A binder for this site on the eukaryotic RAVE complex protein Rav1 C-terminal domain-containing protein has to cover aromatic and aliphatic side chains on a helical surface while accommodating the acidic residues among them and an adjoining loop. All structures here were modeled, and every outcome is a prediction drawn from them rather than a measurement.

Target sequence: MESQRKSVRETLIQSVGFCPKDAIGWLYAARGYYKIKDYHSCVECVAPALRNEKTRREAQHLLAFSLMHTNQTEAAAGAFFKSVSLGNDTDWQPLVELFLEHPKLRLT

The first template, a 69-residue minibinder that met the target with two helices: SLEEYQRIQKGLIKRLLRILRKFERLVKDPKATSAELEASLEELRELYEIMQANAAKMREARAAKEAAQ

Modelled complex:
């Protein structure tokens, strides 16, 4: 279901307790969408959080797993590489496994 | 100890990132040979097994520590 989930997205943003006006708010929204397995909406919320150094590490982690869950394998591998580079140490495992399962994989 | 395994894993992560950066350069290099790419993938396979073994030791050590609390 690739349809727009704007009402669900808006509801989750409201339920996390504030309107996302900054990177921390967008990170909380991304967490919320990830928890309900709305990975497409999670990906939409991570972009503002990726631009701020204080939220970037967790936002990159959420992005990588959300891309993997939506079968965007090449994008997920690039996102995991960045995630590990930012200090998400346990993301080493999905990163390596994607390369071993897809030897023609290219980082993006 | 858990601390020792964690320290080892951080070192292995640094090695992993070096291998993957090399692989990225090889994939983008039109002059890179299939042999170079295969050697890089084999290096990655060897590291994966080492990292899996160490991660398993970390999980065992963590579980034992939590059970003792």
């Amino acid at each position: 279901m690739e349809s727009q989930r704007k009402s669900v997205r808006e509801t989750l943003i409201q339920s996390v307790g504030f309107c996302p006006k900054d990177a921390i708010g967008w990170l909380y929204a991304a967490r919320g969408y990830y928890k309900i397995k709305d990975y497409h909406s999670c990906v939409e919320c991570v972009a503002p959080a990726l631009r701020n150094e204080k939220t970037r590490r967790e936002a990159q982690h959420l992005l990588a797993f959300s891309l993997m869950h939506t079968n965007q394998t090449e994008a997920a591998a690039g996102a995991f590489f960045k995630s590990v580079s930012l200090g998400n140490d346990t993301d080493w495992q999905p990163l390596v496994e994607l390369f071993l399962e897809h030897p023609k994989l290219r980082l993006t | 100890s858990l601390e020792e395994y964690q320290r080892i894993q951080k070192g292995l992560i640094k090695r992993l990132l070096r291998i993957l950066r090399k692989f990225e350069r090889l994939v983008k290099d039109p002059k890179a040979t299939s042999a170079e790419l295969e050697a890089s993938l084999e290096e990655l396979r060897e590291l994966y097994e080492i990292m899996q073994a160490n991660a398993a030791k970390m999980r065992e050590a963590r579980a034992a520590k939590e059970a003792a609390q």

## Mutant I13A

I13A shortened a side chain on binder helix 1 that lay against target D89 and W92. Predicted affinity decreased sharply, and the complex could not be modeled with confidence. Alanine was probably too small to cover the tryptophan ring.

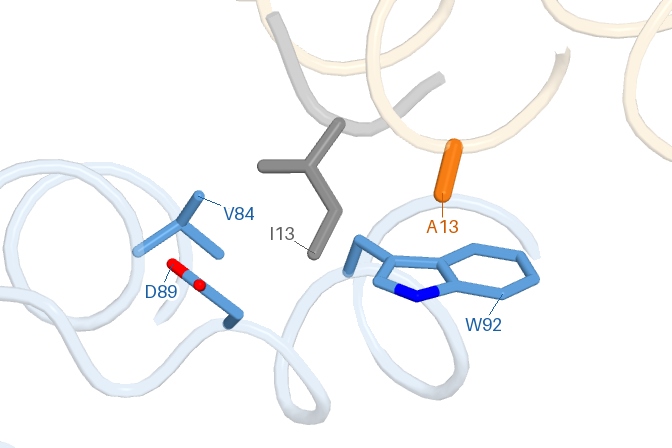
I13A, with the old side chain in gray, the new one in orange, and target V84, D89 and W92 in blue. In every panel, a dashed line is a polar contact in that particular model; the description keeps to bonds found in a majority of the models.

## Mutant Q9W

Q9W replaced a helix 1 glutamine that only grazed target W92. By the model, this mutant was far less likely to bind. No reliable binding mode emerged, and the glutamine's marginal contact did not explain so large an effect.

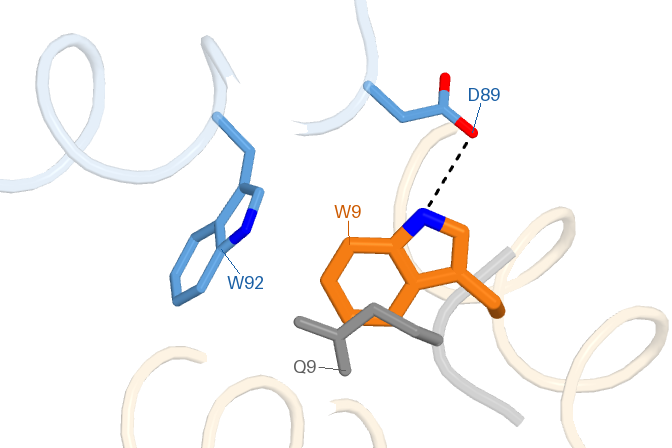
Q9W beside target D89 and W92.

## Mutant I13G

I13G removed the side chain resting on target D89 and W92 altogether. It was predicted to be strongly deleterious, leaving the binder's placement uncertain. As with alanine, lost nonpolar bulk was the likely cause, and glycine may also have loosened the helix.

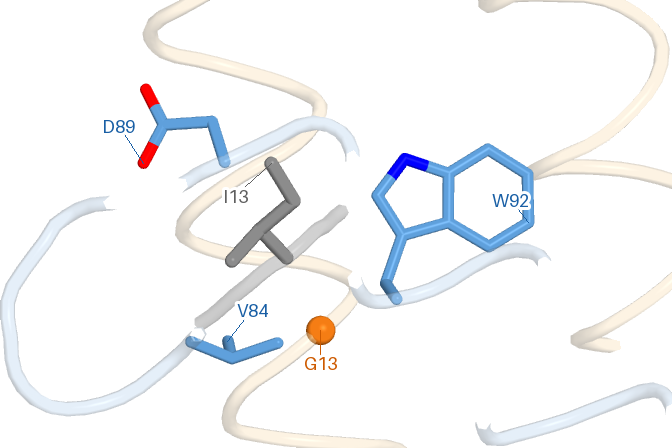
I13G near target V84, D89 and W92.

## Mutant L17F

L17F put an aromatic ring where a helix 1 leucine touched target V84. Predicted affinity fell steeply, and no dependable complex was obtained. The larger, rigid ring may not have fitted against the target helix.

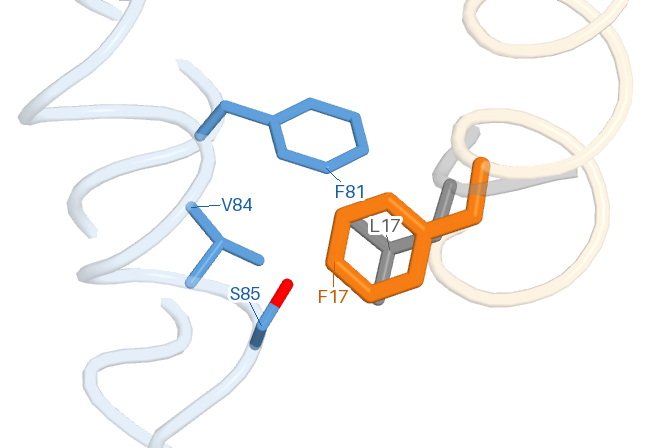
L17F with target F81, V84 and S85.

## Mutant L44D

On binder helix 2, L44D replaced a leucine nestled against target V96, F99 and L100. Binding became much less likely in the model, which found no convincing arrangement. A carboxylate there would presumably shed water without gaining a polar partner.

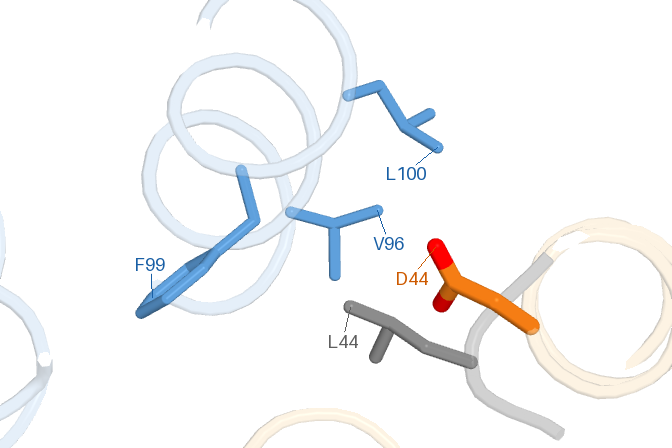
L44D facing target V96, F99 and L100.

## Mutant L16W

L16W enlarged a helix 1 residue in contact with target W92 and V96. The substitution was predicted to be highly deleterious. The binder could not be placed reliably, perhaps because the indole crowded the two surfaces apart.

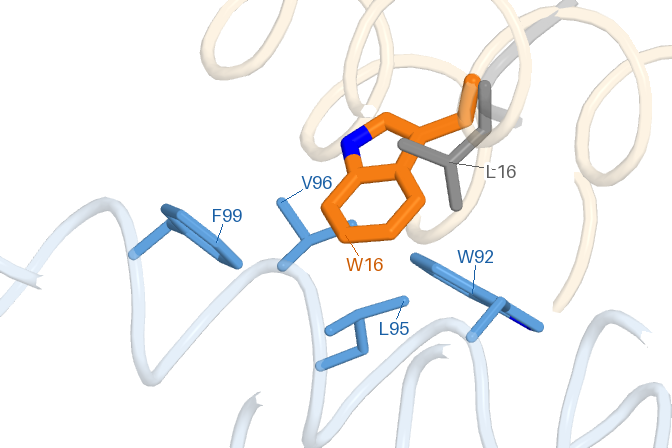
L16W overlaid on the template's pose, with target W92, L95, V96 and F99.

## Mutant E24N

E24N exchanged a helix 1 glutamate, which leaned on L107 in the target loop, for a shorter, neutral amide. Predicted affinity increased greatly, and this mutant became the template. N24 kept the contact and added a hydrogen bond to the L107 backbone. Unlike a carboxylate, an amide can donate hydrogen bonds as well as accept them, which probably suited the loop's main chain.

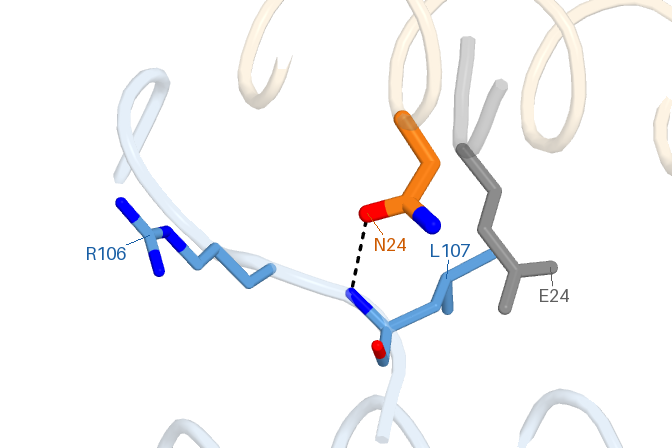
E24N beside target R106 and L107.

## Mutant L44A

L44A trimmed a leucine that, in the new template, touched target V96 and L100. The mutant was less likely to bind, by the model. Alanine scarcely reached either residue, suggesting, together with L44D, that this position needed a sizable nonpolar group.

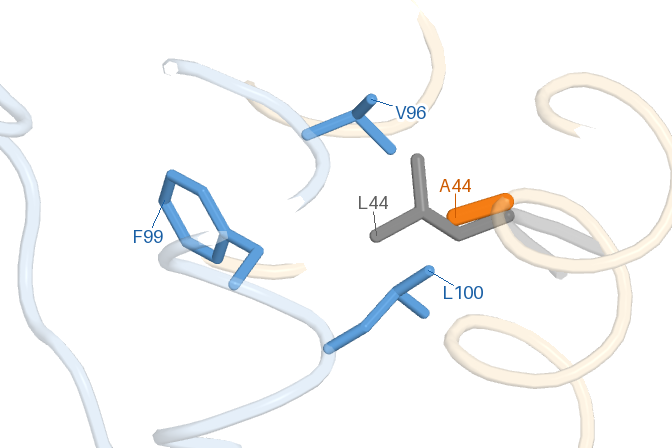
L44A opposite target V96, F99 and L100.

## Mutant L17V

L17V shortened a leucine that now spanned target F81, V84 and S85. A large decrease in predicted affinity followed. Valine retained only F81. Since phenylalanine had also fared poorly, the site appeared to select for leucine's reach and shape.

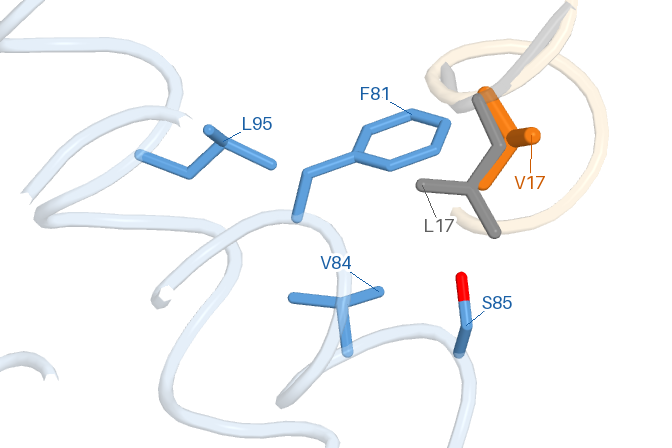
L17V with target F81, V84, S85 and L95.

## Mutant L16I

L16I moved the branch point of the side chain lying on target W92 and V96. It was predicted to be deleterious. Isoleucine held V96 but lost W92, probably because branching nearer the backbone drew bulk away from the ring.

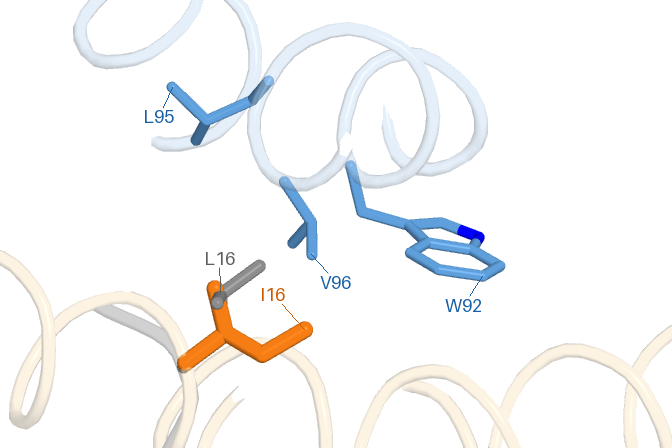
L16I near target W92, L95 and V96.

## Mutant L41V

L41V shortened a helix 2 residue that sat against P103 in the target loop. Predicted affinity was essentially unchanged, and the template kept its leucine. Valine gave up P103 and only brushed target L100, so leucine's contact with the proline seemed to contribute little.

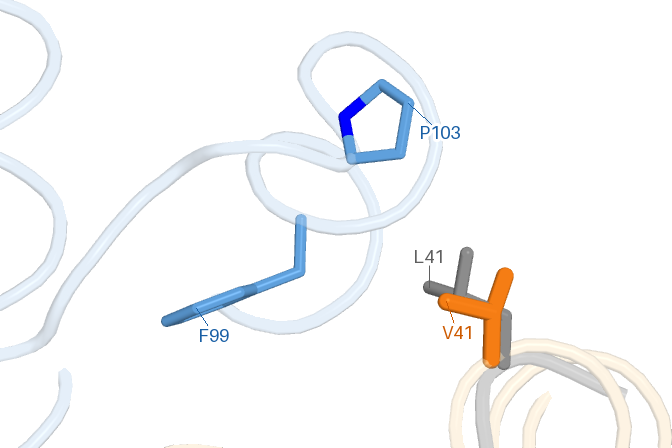
L41V with target F99 and P103.

## Mutant Y48I

Y48I replaced a helix 2 tyrosine that covered target W92, V96, E97 and L100 and hydrogen-bonded to E97. The model made this mutant far less likely to bind. Isoleucine reached only V96 and L100. Elsewhere, binder L16, L41 and L44 lost contact with target W92, P103 and V96, respectively, suggesting that the tyrosine helped seat both helices.

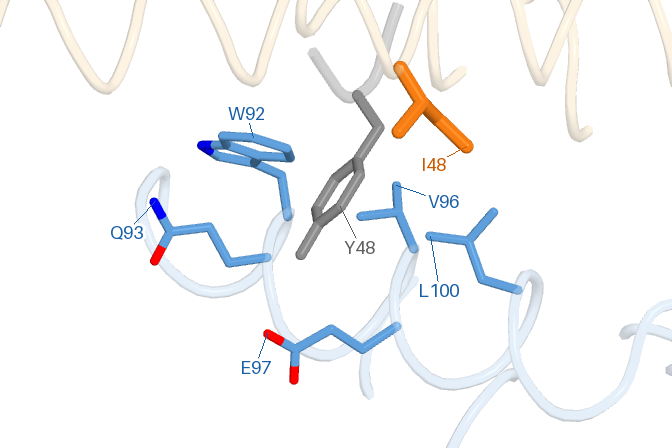
Y48I facing target W92, Q93, V96, E97 and L100.

## Mutant M51Y

M51Y introduced a phenol ring where a helix 2 methionine met target W92. Predicted affinity dropped sharply, with no trustworthy model of the complex. Flexible methionine may have molded itself to the indole in a way tyrosine could not.

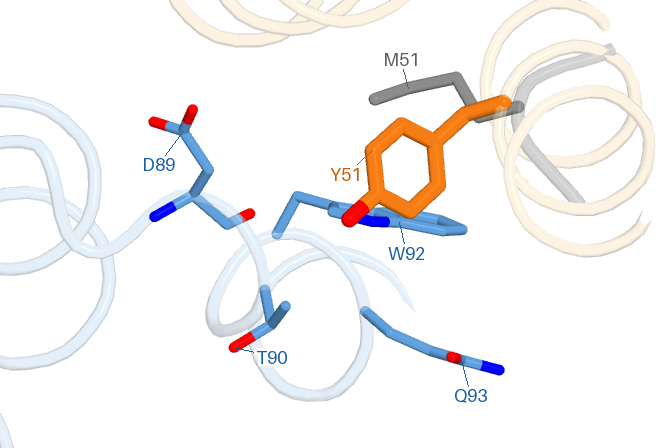
M51Y overlaid on the template's pose, with target D89, T90, W92 and Q93.

## Mutant L41Y

L41Y placed a phenol ring where leucine touched target P103. The substitution was predicted to be beneficial and joined E24N in the template. Y41 lay against both P103 and L100 of the target and hydrogen-bonded to the L100 backbone. Its length and hydroxyl likely supplied an interaction unavailable to leucine or valine.

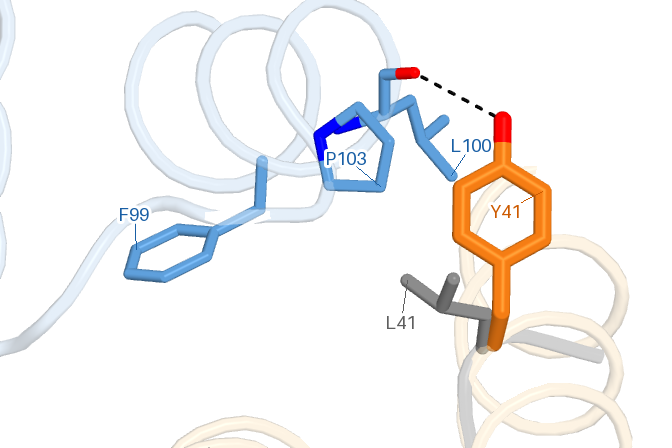
L41Y beside target F99, L100 and P103.

## Mutant L20N

L20N swapped a helix 1 leucine, set among target F81, L95 and F99, for a polar residue of similar size. It was predicted to be severely deleterious, and the binding geometry became uncertain. These hydrophobic side chains probably offered the amide nothing to replace its hydrogen bonds with water.

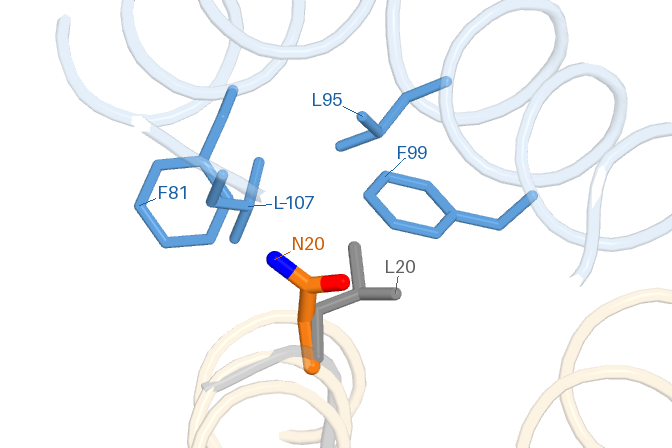
L20N overlaid on the template's pose, with target F81, L95, F99 and L107.

## Mutant K28N

K28N replaced a helix 1 lysine that hydrogen-bonded to the backbone of target L107. The change was predicted to be neutral and was not carried forward. N28 lost that bond and merely skimmed target R106, while binder V27 gained contact with target K104. Either the bond mattered little or the new contact offset its loss.

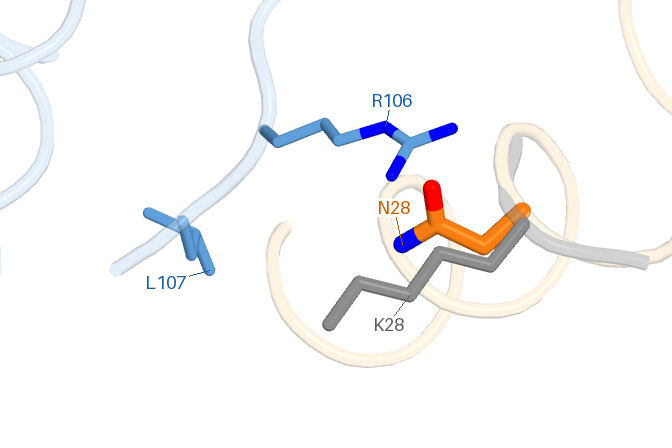
K28N near target R106 and L107.

## Mutant F23K

F23K put a flexible, charged side chain on helix 1 where phenylalanine rested on target F99 and P103. Predicted affinity increased, and the substitution entered the template. K23 traded the ring's packing for a hydrogen bond to the P103 backbone, and binder V27 gained contact with target K104. That contact had also appeared in the neutral K28N mutant, so the hydrogen bond seemed the likelier explanation.

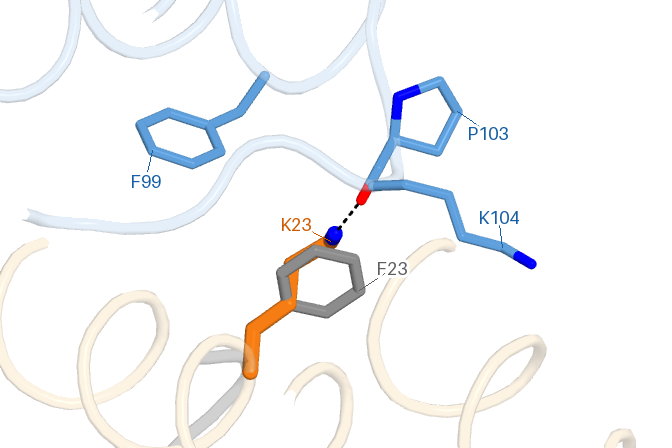
F23K with target F99, P103 and K104.

## The best design and what the predictions favored

The best design was F23K/E24N/L41Y. Its interface was modeled with confidence, and its predicted affinity was far above that of the first template.

Its sequence: SLEEYQRIQKGLIKRLLRILRKKNRLVKDPKATSAELEASYEELRELYEIMQANAAKMREARAAKEAAQ

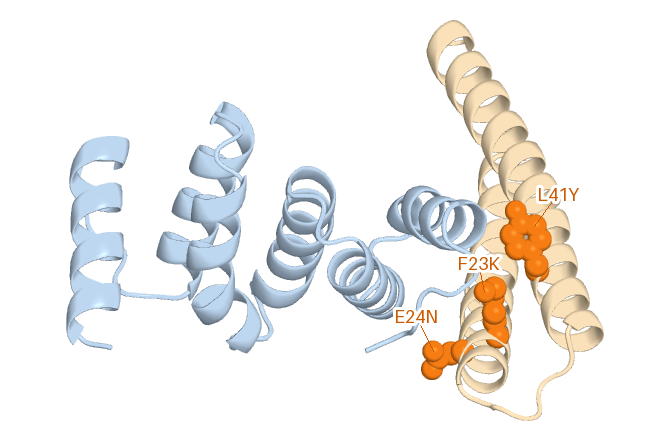
The whole complex, with the target in pale blue, the binder in pale orange and the F23K/E24N/L41Y side chains as orange spheres.

Against the target's helices, the predictions favored a closely fitted hydrophobic core. On binder helix 1, this meant I13 and L16 on target W92, L17 across F81, V84 and S85, and L20 among F81, L95 and F99. On helix 2, it meant L44 on target V96, F99 and L100, flexible M51 on W92, and Y48 combining broad aromatic packing with a hydrogen bond to E97. Binder K10 formed a salt bridge with target D89, but its contribution was not tested.

In and beside the target loop, the predictions favored side chains able to hydrogen-bond to the main chain: binder K23 to P103, N24 to L107 and Y41 to L100. They disfavored smaller residues at binder positions 13, 17, 44 and 48, isoleucine at 16, asparagine at 20, aspartate at 44, and the bulky aromatics tried at 9, 16, 17 and 51.